Antibody Fv mutants against a Vibrio plasmid stabilization protein

A phenylalanine near the start of the target chain offered a binder both an aromatic ring and the backbone of a strand. Beside it lay a helical surface of leucines and valines, bordered by glutamates. The target was a plasmid stabilization protein from Vibrio, and the binder was an antibody Fv.

Target sequence: MEVIFTEMAVNCLLEIESLAVENHSEEQVAAFTEGLVNRNYDAISEDPERYRYNPTLLDFGVKFRERLDSSYRCLYEIIDNKAYVMLVLHTKQDLISALYRHQIIKGFN

Starting Fv: VH: QLQLQESGPGLVKPSETLTLTCTVSGGSVLLPLYLLVWIRQPPGKGLEWIGHILNPELKNYNPSLKSRVTVSVDTSKNQFSLKLNSVAATDTALYYCARARLSKGANYFEIWGQGTLVTVSS VL: QSALTQPASVSGSPGQSITISCTGTSSDIGGYDSVSWYQQHPGKAPELMIYKVSKRPSGVSDRFSGSKSGNTASLTISGLQAEDEADYYCSSLNDNDQVVFGGGTKLTVL

Here is the predicted structure of the unmutated complex.
């Protein structure tokens, strides 16, 4: 199945790199995020329905599947036979705050 | 070791469509933090950005070329391509493919192909 | 005409330092730390020398340094050597997410 990293997911990865470069070389940081991306891409493309929905997001009405790797959550959704990676977050990040920050859910209109 | 190699016709007639392909070896063509880029250099002149692609849904083009240009990627062949419609003599240039590192507020071209000369002549 | 202005040529003697300027508008160069510099020898592809204004890729000599003040970026080459004779281009990502290049500077080592 085709796997597409959304602009939101790319921005998550850039944020991870910006924080990590404070304590690591740019080469080490790039190798880490490239590895994280490649492993998630390969796993999700091979079996996109293998990974369960995140239970916290489900309780909030958001159906994202989750793959865990190296203390990061890869959150994705299957739409029209494609897997869209929506967010890539550290496991300690608040998921609901991330949804609001990326405008996945909004207040009442 | 990652390498980029341009391929395509060296001669194209005016009003026809130029198609160039860049083959990526030693790594994946599609990476979320790396832009696939086309840049050209007319003979004896400077560099001009044509456009780039991060993935099929995230593309950008030079406004002066946007109406005539398409950049695409084929992951099954590990290639990306440039299509330039309705070429004219002013499209004669050395065409480079490159890979740019995406960072916050910046792009920089880490790896370049050797370039391929395209002459538009009738 | 190039969005970024560079001198057409500069020259120096072996062992000297030279500086190449790159000037644009605030929208073309004054944003984030987006300036990069490329060296191009005759008949060769450009090679990245400086990125994010002042950072060097692995394998680039510490004789090459970069800076920016306001809307002007600078590439400085110290300890000038014959192999530094090349064309040099600056590049930036502007406020409209467009890549812009300077017109290029021919460096001659006398």
């Amino acid at each position: 199945m085709e796997v597409i990293f959304t602009e939101m997911a790319v921005n998550c990865l850039l944020e991870i790199e910006s924080l990590a470069v404070e304590n690591h070389s740019e080469e080490q940081v790039a190798a880490f995020t490239e590895g994280l991306v490649n492993r998630n891409y390969d796993a999700i493309s091979e079996d996109p329905e293998r990974y369960r929905y995140n239970p916290t997001l489900l309780d909030f009405g958001v159906k994202f599947r989750e793959r865990l790797d190296s203390s990061y959550r890869c959150l994705y959704e299957i739409i029209d036979n494609k897997a869209y990676v929506m967010l890539v977050l550290h496991t300690k990040q608040d998921l609901i705050s991330a949804l609001y920050r990326h405008q996945i859910i909004k207040g009442f209109n | 070791q990652l390498q980029l190699q341009e391929s395509g016709p060296g001669l194209v007639k005016p009003s026809e469509t130029l198609t160039l392909t860049c083959t990526v070896s030693g790594g994946s063509v599609l990476l979320p933090l790396y832009l696939l880029v086309w840049i050209r250099q007319p003979p004896g002149k400077g560099l001009e950005w044509i456009g780039h692609i991060l993935n099929p849904e995230l593309k950008n083009y030079n406004p002066s070329l946007k109406s005539r240009v398409t950049v695409s990627v084929d992951t099954s062949k590990n290639q990306f391509s440039l299509k330039l419609n309705s070429v004219a003599a002013t499209d004669t240039a050395l065409y480079y493919c490159a890979r740019a590192r995406l960072s916050k507020g910046a792009n920089y071209f880490e790896i370049w192909g050797q370039g391929t000369l395209v002459t538009v002549s009738s | 005409q190039s969005a970024l202005t560079q001198p057409a040529s500069v020259s120096g003697s072996p062992g000297q330092s030279i500086t190449i300027s790159c000037t644009g508008t605030s929208s073309d160069i004054g944003g984030y730390d987006s300036v990069s510099w490329y060296q191009q020898h005759p008949g060769k592809a450009p090679e990245l020398m400086i990125y994010k204004v002042s950072k060097r890729p692995s394998g680039v000599s510490d004789r090459f340094s970069g800076s920016k003040s306001g809307n002007t970026a600078s590439l400085t080459i110290s300890g000038l050597q014959a192999e530094d004779e090349a064309d040099y281009y600056c590049s930036s990502l502007n406020d409209n997410d467009q890549v812009v290049f300077g017109g290029g500077t021919k460096l001659t080592v006398l």

All structures and binding effects described here were computed, and none was measured. Numbering runs sequentially along each chain rather than by an antibody scheme.

In the starting model, heavy-chain Pro32, Leu33, Leu54 and Leu102 rested on the target's nonpolar surface. Heavy-chain Asn55 and Glu57 hydrogen-bonded to its strands, heavy-chain Arg101 paired with target Glu17, and the light chain met target Glu26. Each mutant was made from, and compared with, the best design at that point, called the template.

Mutant 1. Versus the template, the light-chain Tyr51Asn mutant was predicted to be about as good a binder. This framework tyrosine had hydrogen-bonded to target Glu26, whereas the shorter asparagine made no lasting contact. The salt bridge from light-chain Lys55 to the same glutamate also disappeared, suggesting that these interactions added little here. The starting design remained the template.

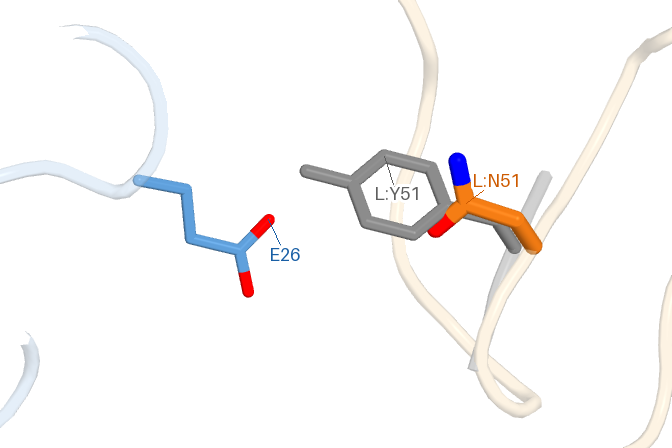
Light-chain Tyr51Asn, with the old side chain in gray, the new one in orange and target Glu26 in blue. Dashes in these pictures mark polar contacts in a single prediction; the discussion ignores those that don't recur across predictions.

Mutant 2. What heavy-chain Tyr34Lys and Leu102Asp did to predicted binding, relative to the template, was reduce it. Tyr34 in CDR-H1 had only grazed target Glu34, while Leu102 in CDR-H3 had lain against target Leu14. The mutant could not be placed reliably on the target. A carboxylate facing a leucine would plausibly be costly, but neither mutation was tested alone, and both were dropped.

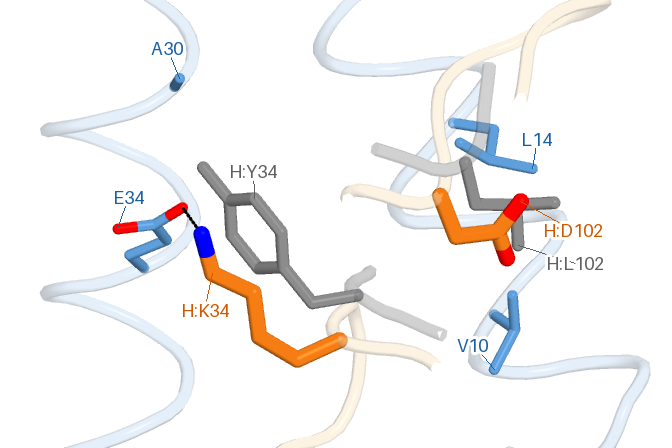
Heavy-chain Tyr34Lys and Leu102Asp with target Val10, Leu14, Ala30 and Glu34.

Mutant 3. With heavy-chain Leu31Asn, computed affinity for the target increased greatly. The CDR-H1 leucine had brushed target Asn38, and the asparagine lay just as lightly against target Val37 and Asn38. More changed nearby: heavy-chain Pro32 gained target Leu13, and heavy-chain Leu33 exchanged target Leu14 for Thr33 and Glu34. Heavy-chain Leu54 lost target Val10. The smaller, polar residue may have let the loop settle better along the helices. This mutant became the template.

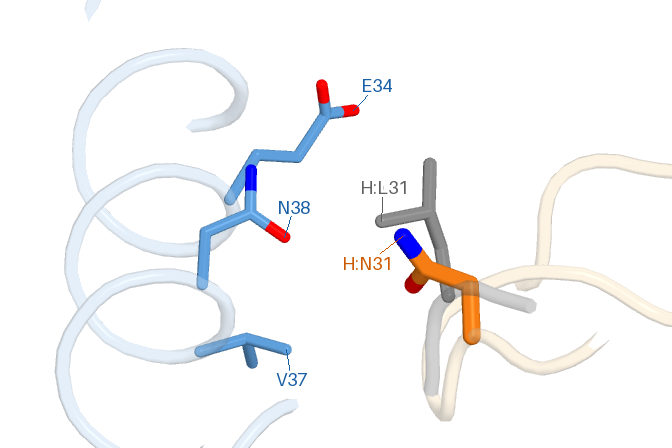
Heavy-chain Leu31Asn with target Glu34, Val37 and Asn38.

Mutant 4. Against that template, the mutant carrying heavy-chain Leu33Lys and Asn55Trp was modelled as a far weaker binder. Leu33 had nestled among target Leu13, Thr33, Glu34 and Val37, and Asn55 in CDR-H2 had hydrogen-bonded to the backbone of target Phe5. No trustworthy complex emerged. Either a charge in a partly nonpolar site or a bulky ring in place of a small amide could have been responsible. Neither was kept.

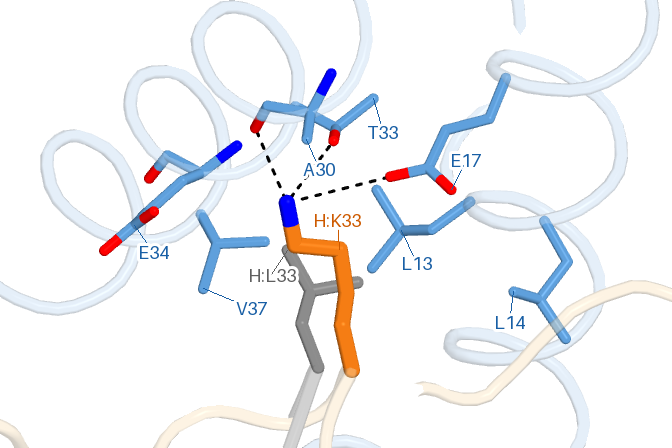
Heavy-chain Leu33Lys among target residues including Leu13, Thr33, Glu34 and Val37.

Mutant 5. The effect of heavy-chain Tyr34Asn and Glu57Tyr on predicted binding was to reduce it sharply. In the template, Tyr34 had leaned on and hydrogen-bonded to target Glu34, and Glu57 in CDR-H2 had done likewise with target Tyr84. The mutant's binding geometry was uncertain. Asparagine may have lacked the reach, or tyrosine may have replaced the carboxylate poorly, but the effects could not be separated. The template stood.

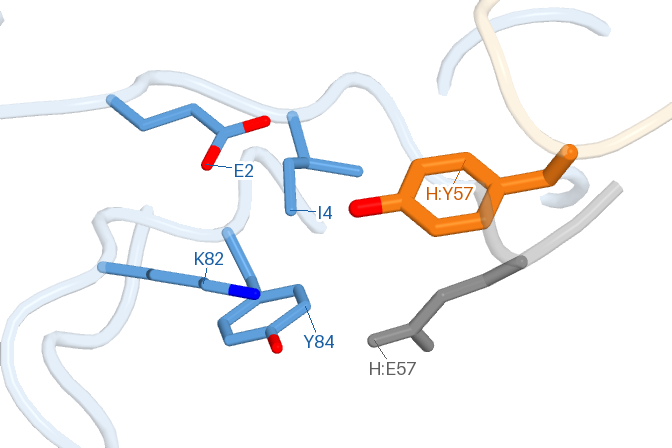
Heavy-chain Glu57Tyr with target Glu2, Ile4, Lys82 and Tyr84.

Mutant 6. With heavy-chain Arg101His, affinity was expected to decrease steeply. This CDR-H3 arginine had formed salt bridges with target Glu17 and Glu34, and no dependable pose was found for its replacement. Histidine is shorter and mostly uncharged at neutral pH, so it probably could neither span the glutamates nor offset their charge. Arginine was retained.

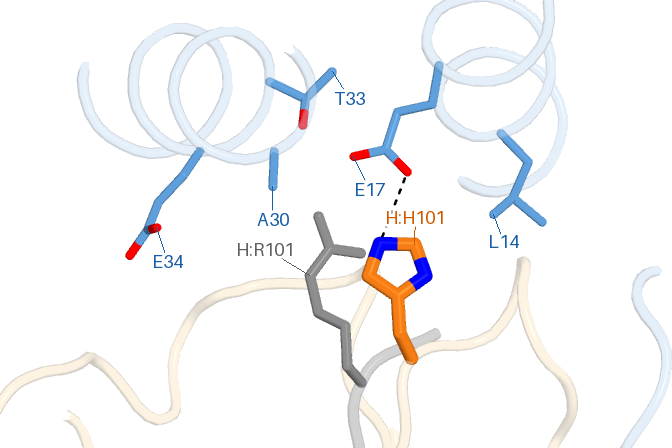
Heavy-chain Arg101His with target Leu14, Glu17, Ala30, Thr33 and Glu34.

Mutant 7. Compared with the template, heavy-chain Pro32Val gave the weaker predicted binder. The CDR-H1 proline had sat against target Phe5, Leu13 and Val37. Valine kept Phe5 and Val37 but lost Leu13, and neighbouring heavy-chain Leu33 came away from target Glu34 and Val37, although heavy-chain Leu54 regained target Val10. Since valine is also nonpolar, the proline's value probably lay in its compact ring and its restraint of the backbone. Proline stayed.

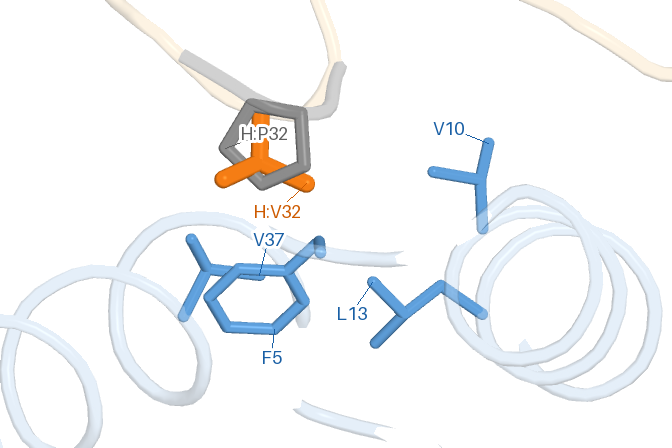
Heavy-chain Pro32Val with target Phe5, Val10, Leu13 and Val37.

Mutant 8. What heavy-chain Pro32Leu and Arg101Asp did to computed binding was weaken it severely. They removed the ring that had fitted against target Phe5, Leu13 and Val37 and reversed the charge that had faced target Glu17 and Glu34. New contacts could not be assigned with confidence. Charge repulsion and an altered loop were both reasonable explanations, in unknown proportion, and the pair was discarded.

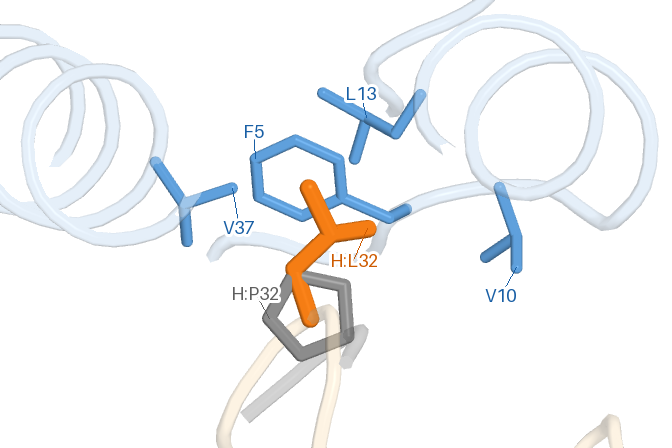
Heavy-chain Pro32Leu, laid onto the template's pose, with target Phe5, Val10, Leu13 and Val37.

Mutant 9. After heavy-chain Pro56Asn, predicted affinity decreased. This CDR-H2 proline had only skimmed target Glu2, and asparagine held no persistent contact, while light-chain Tyr51 picked up a hydrogen bond to target Glu26. The contacts did not explain the loss. Proline may have helped position its hydrogen-bonding neighbours, heavy-chain Asn55 and Glu57. The template was unchanged.

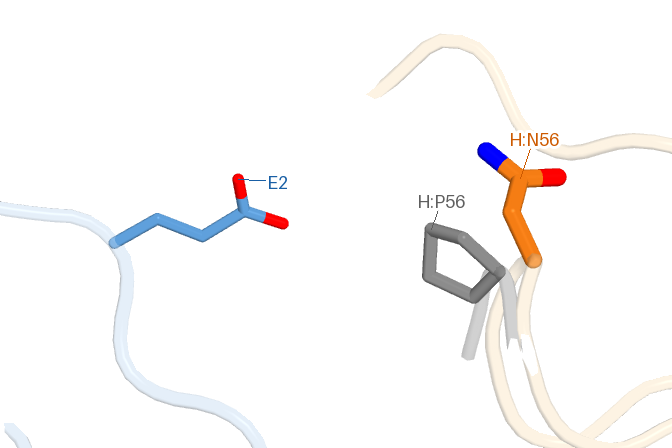
Heavy-chain Pro56Asn with target Glu2.

Mutant 10. Versus the template, the heavy-chain Leu102Phe mutant was predicted to be much the weaker binder. Leucine had rested on target Leu14, and the phenylalanine version yielded no convincing placement. Nonpolar character alone was apparently insufficient, perhaps because a larger, flat ring did not fit where the branched side chain had. Leucine was kept.

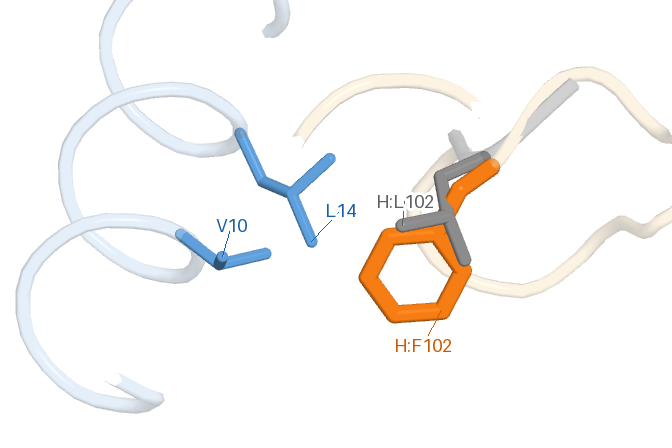
Heavy-chain Leu102Phe with target Val10 and Leu14.

Mutant 11. The effect of heavy-chain Leu36Ser and Asn107Gln on modelled binding was to improve it. Neither position, in CDR-H1 and CDR-H3 respectively, touched the target consistently before or after. The one contact change was that heavy-chain Leu54 again met target Val10. An indirect adjustment of the loops was possible, though neither mutation could be credited alone. Both were carried into the new template.

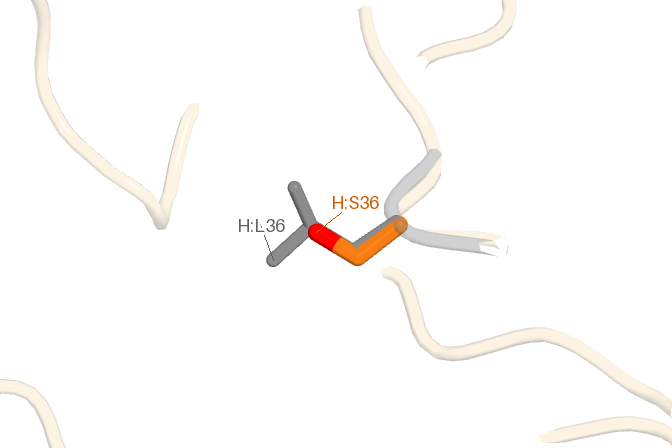
Heavy-chain Leu36Ser, with no target residue near enough to be drawn.

Mutant 12. With heavy-chain Lys59Pro, affinity was predicted to increase. Neither residue at this CDR-H2 position kept contact with the target. However, nearby heavy-chain Glu57 gained a salt bridge to target Lys82, while heavy-chain Leu54 left target Val10. Proline may have stiffened the loop in a useful shape, or removing the lysine's charge may have freed the glutamate to pair across the interface. This mutant became the template.

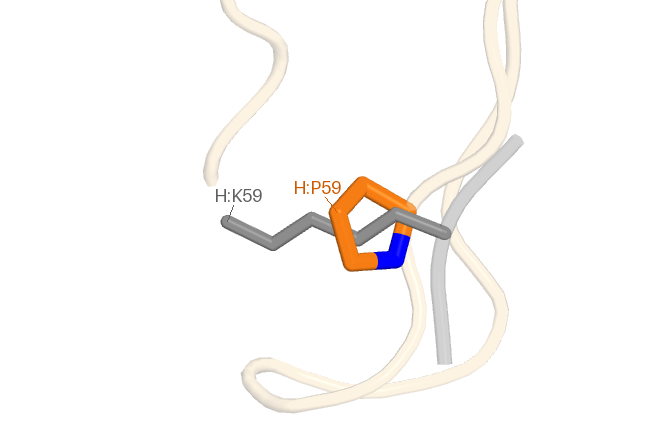
Heavy-chain Lys59Pro, with no target residue within drawing range.

Mutant 13. Relative to that template, heavy-chain Leu33Asp with Arg101Glu gave a far weaker computed binder. The leucine had contacted target Leu13, Thr33, Glu34 and Val37, and the arginine had paired with target Glu17 and Glu34. The resulting complex was too uncertain to read. Both mutations put acids at positions that had faced glutamate, making repulsion a likely cause. Neither was carried forward.

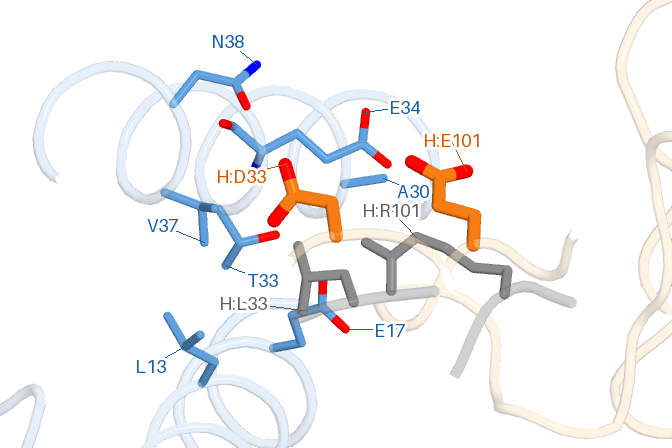
Heavy-chain Leu33Asp and Arg101Glu, laid onto the template's pose, with target residues including Leu13, Glu17, Glu34 and Val37.

Mutant 14. What heavy-chain Pro32Met and light-chain Lys55Asn did to predicted binding was reduce it greatly. Methionine kept the proline's contacts with target Phe5 and Val37 and reached target Tyr41, but lost target Leu13, as valine had. In CDR-L2, the lysine had lain along target Glu26, which asparagine scarcely reached. The valine result made proline loss a plausible contributor, but the light-chain share was unresolved. The template stood.

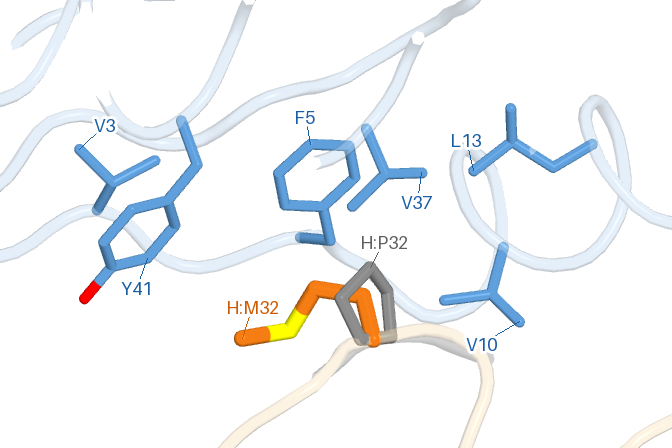
Heavy-chain Pro32Met with target residues including Phe5, Leu13, Val37 and Tyr41.

Mutant 15. After heavy-chain Arg101Tyr, modelled affinity fell a long way. The arginine had bridged target Glu17 and Glu34, and the tyrosine mutant had no reliable bound arrangement. Tyrosine offered bulk and a hydroxyl but no positive charge. Together with the histidine result, this suggested that the site called for a long, cationic side chain. Arginine stayed.

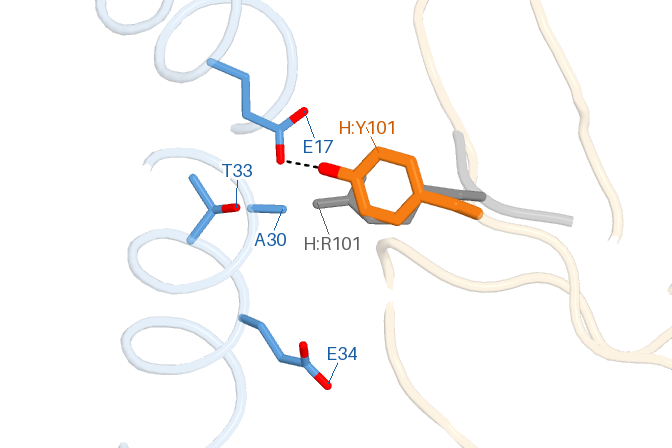
Heavy-chain Arg101Tyr with target Glu17, Ala30, Thr33 and Glu34.

Mutant 16. Versus the template, the heavy-chain Ser103Glu mutant was expected to bind far more weakly. The CDR-H3 serine had made only glancing contact with target Leu14, whereas glutamate brought a negative charge close to target Glu26. Light-chain Lys55 gained a salt bridge to that same target residue, but the repulsion apparently outweighed it. The mutation was dropped.

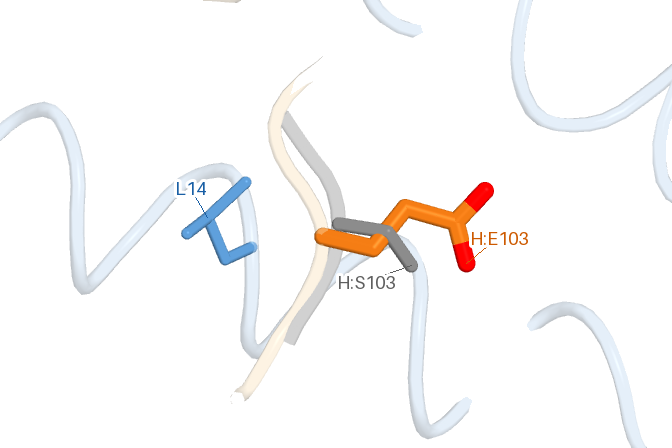
Heavy-chain Ser103Glu with target Leu14.

Mutant 17. The effect of heavy-chain Leu33Gln and Arg101Gly on computed binding was to cut it sharply. A polar amide replaced the leucine that had lain among target Leu13, Thr33, Glu34 and Val37, and glycine removed the partner of target Glu17 and Glu34. No credible pose was obtained. Poorer packing, lost charge pairing and a looser CDR-H3 could each have contributed, and neither mutation was kept.

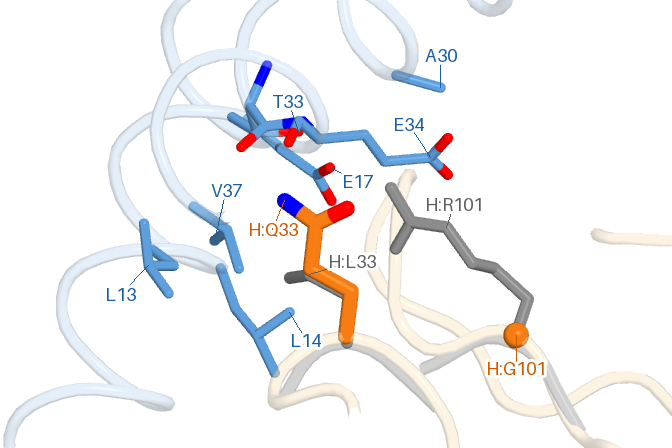
Heavy-chain Leu33Gln and Arg101Gly, laid onto the template's pose, with target residues including Leu13, Glu17, Thr33 and Glu34.

The best design overall was mutant 12, which carried heavy-chain Leu31Asn, Leu36Ser, Lys59Pro and Asn107Gln. It was predicted to bind far better than the starting Fv, and its interface was modelled with confidence.

Final Fv: VH: QLQLQESGPGLVKPSETLTLTCTVSGGSVLNPLYLSVWIRQPPGKGLEWIGHILNPELPNYNPSLKSRVTVSVDTSKNQFSLKLNSVAATDTALYYCARARLSKGAQYFEIWGQGTLVTVSS VL: QSALTQPASVSGSPGQSITISCTGTSSDIGGYDSVSWYQQHPGKAPELMIYKVSKRPSGVSDRFSGSKSGNTASLTISGLQAEDEADYYCSSLNDNDQVVFGGGTKLTVL

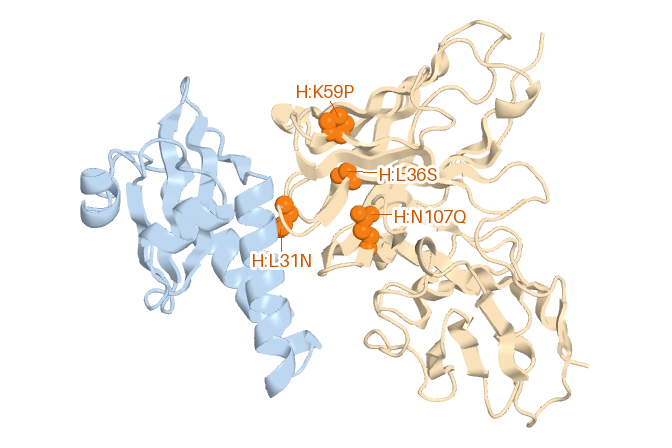
The whole final complex, with the target in pale blue, the binder in pale orange and the side chains that differ from the start as orange spheres.

The predictions favored closely fitted nonpolar side chains at the centre of the site. Heavy-chain Pro32 covered target Phe5, Leu13 and Val37, heavy-chain Leu33 lay beside it, and heavy-chain Leu102 met target Leu14. Single mutations supported Pro32 and Leu102, whereas Leu33 was only ever changed alongside another residue.

Around that centre, the favored design met glutamates with positive charges and hydrogen-bond donors. Heavy-chain Arg101, between target Glu17 and Glu34, had the clearest support. Heavy-chain Tyr34 also hydrogen-bonded to target Glu34, while heavy-chain Lys104 paired with target Glu15 and light-chain Lys52 with target Glu26, although neither lysine was varied. On the strands, heavy-chain Asn55 bonded to the backbone of target Phe5, and heavy-chain Glu57 engaged target Lys82 and Tyr84.

The predicted gains came from heavy-chain positions with little or no direct contact, probably through loop shape: Asn31, Pro59, and Ser36 together with Gln107. The predictions argued against replacing heavy-chain Pro32 or Pro56, against aromatic rings at heavy-chain positions 101 and 102, and against acidic side chains facing the target's glutamates.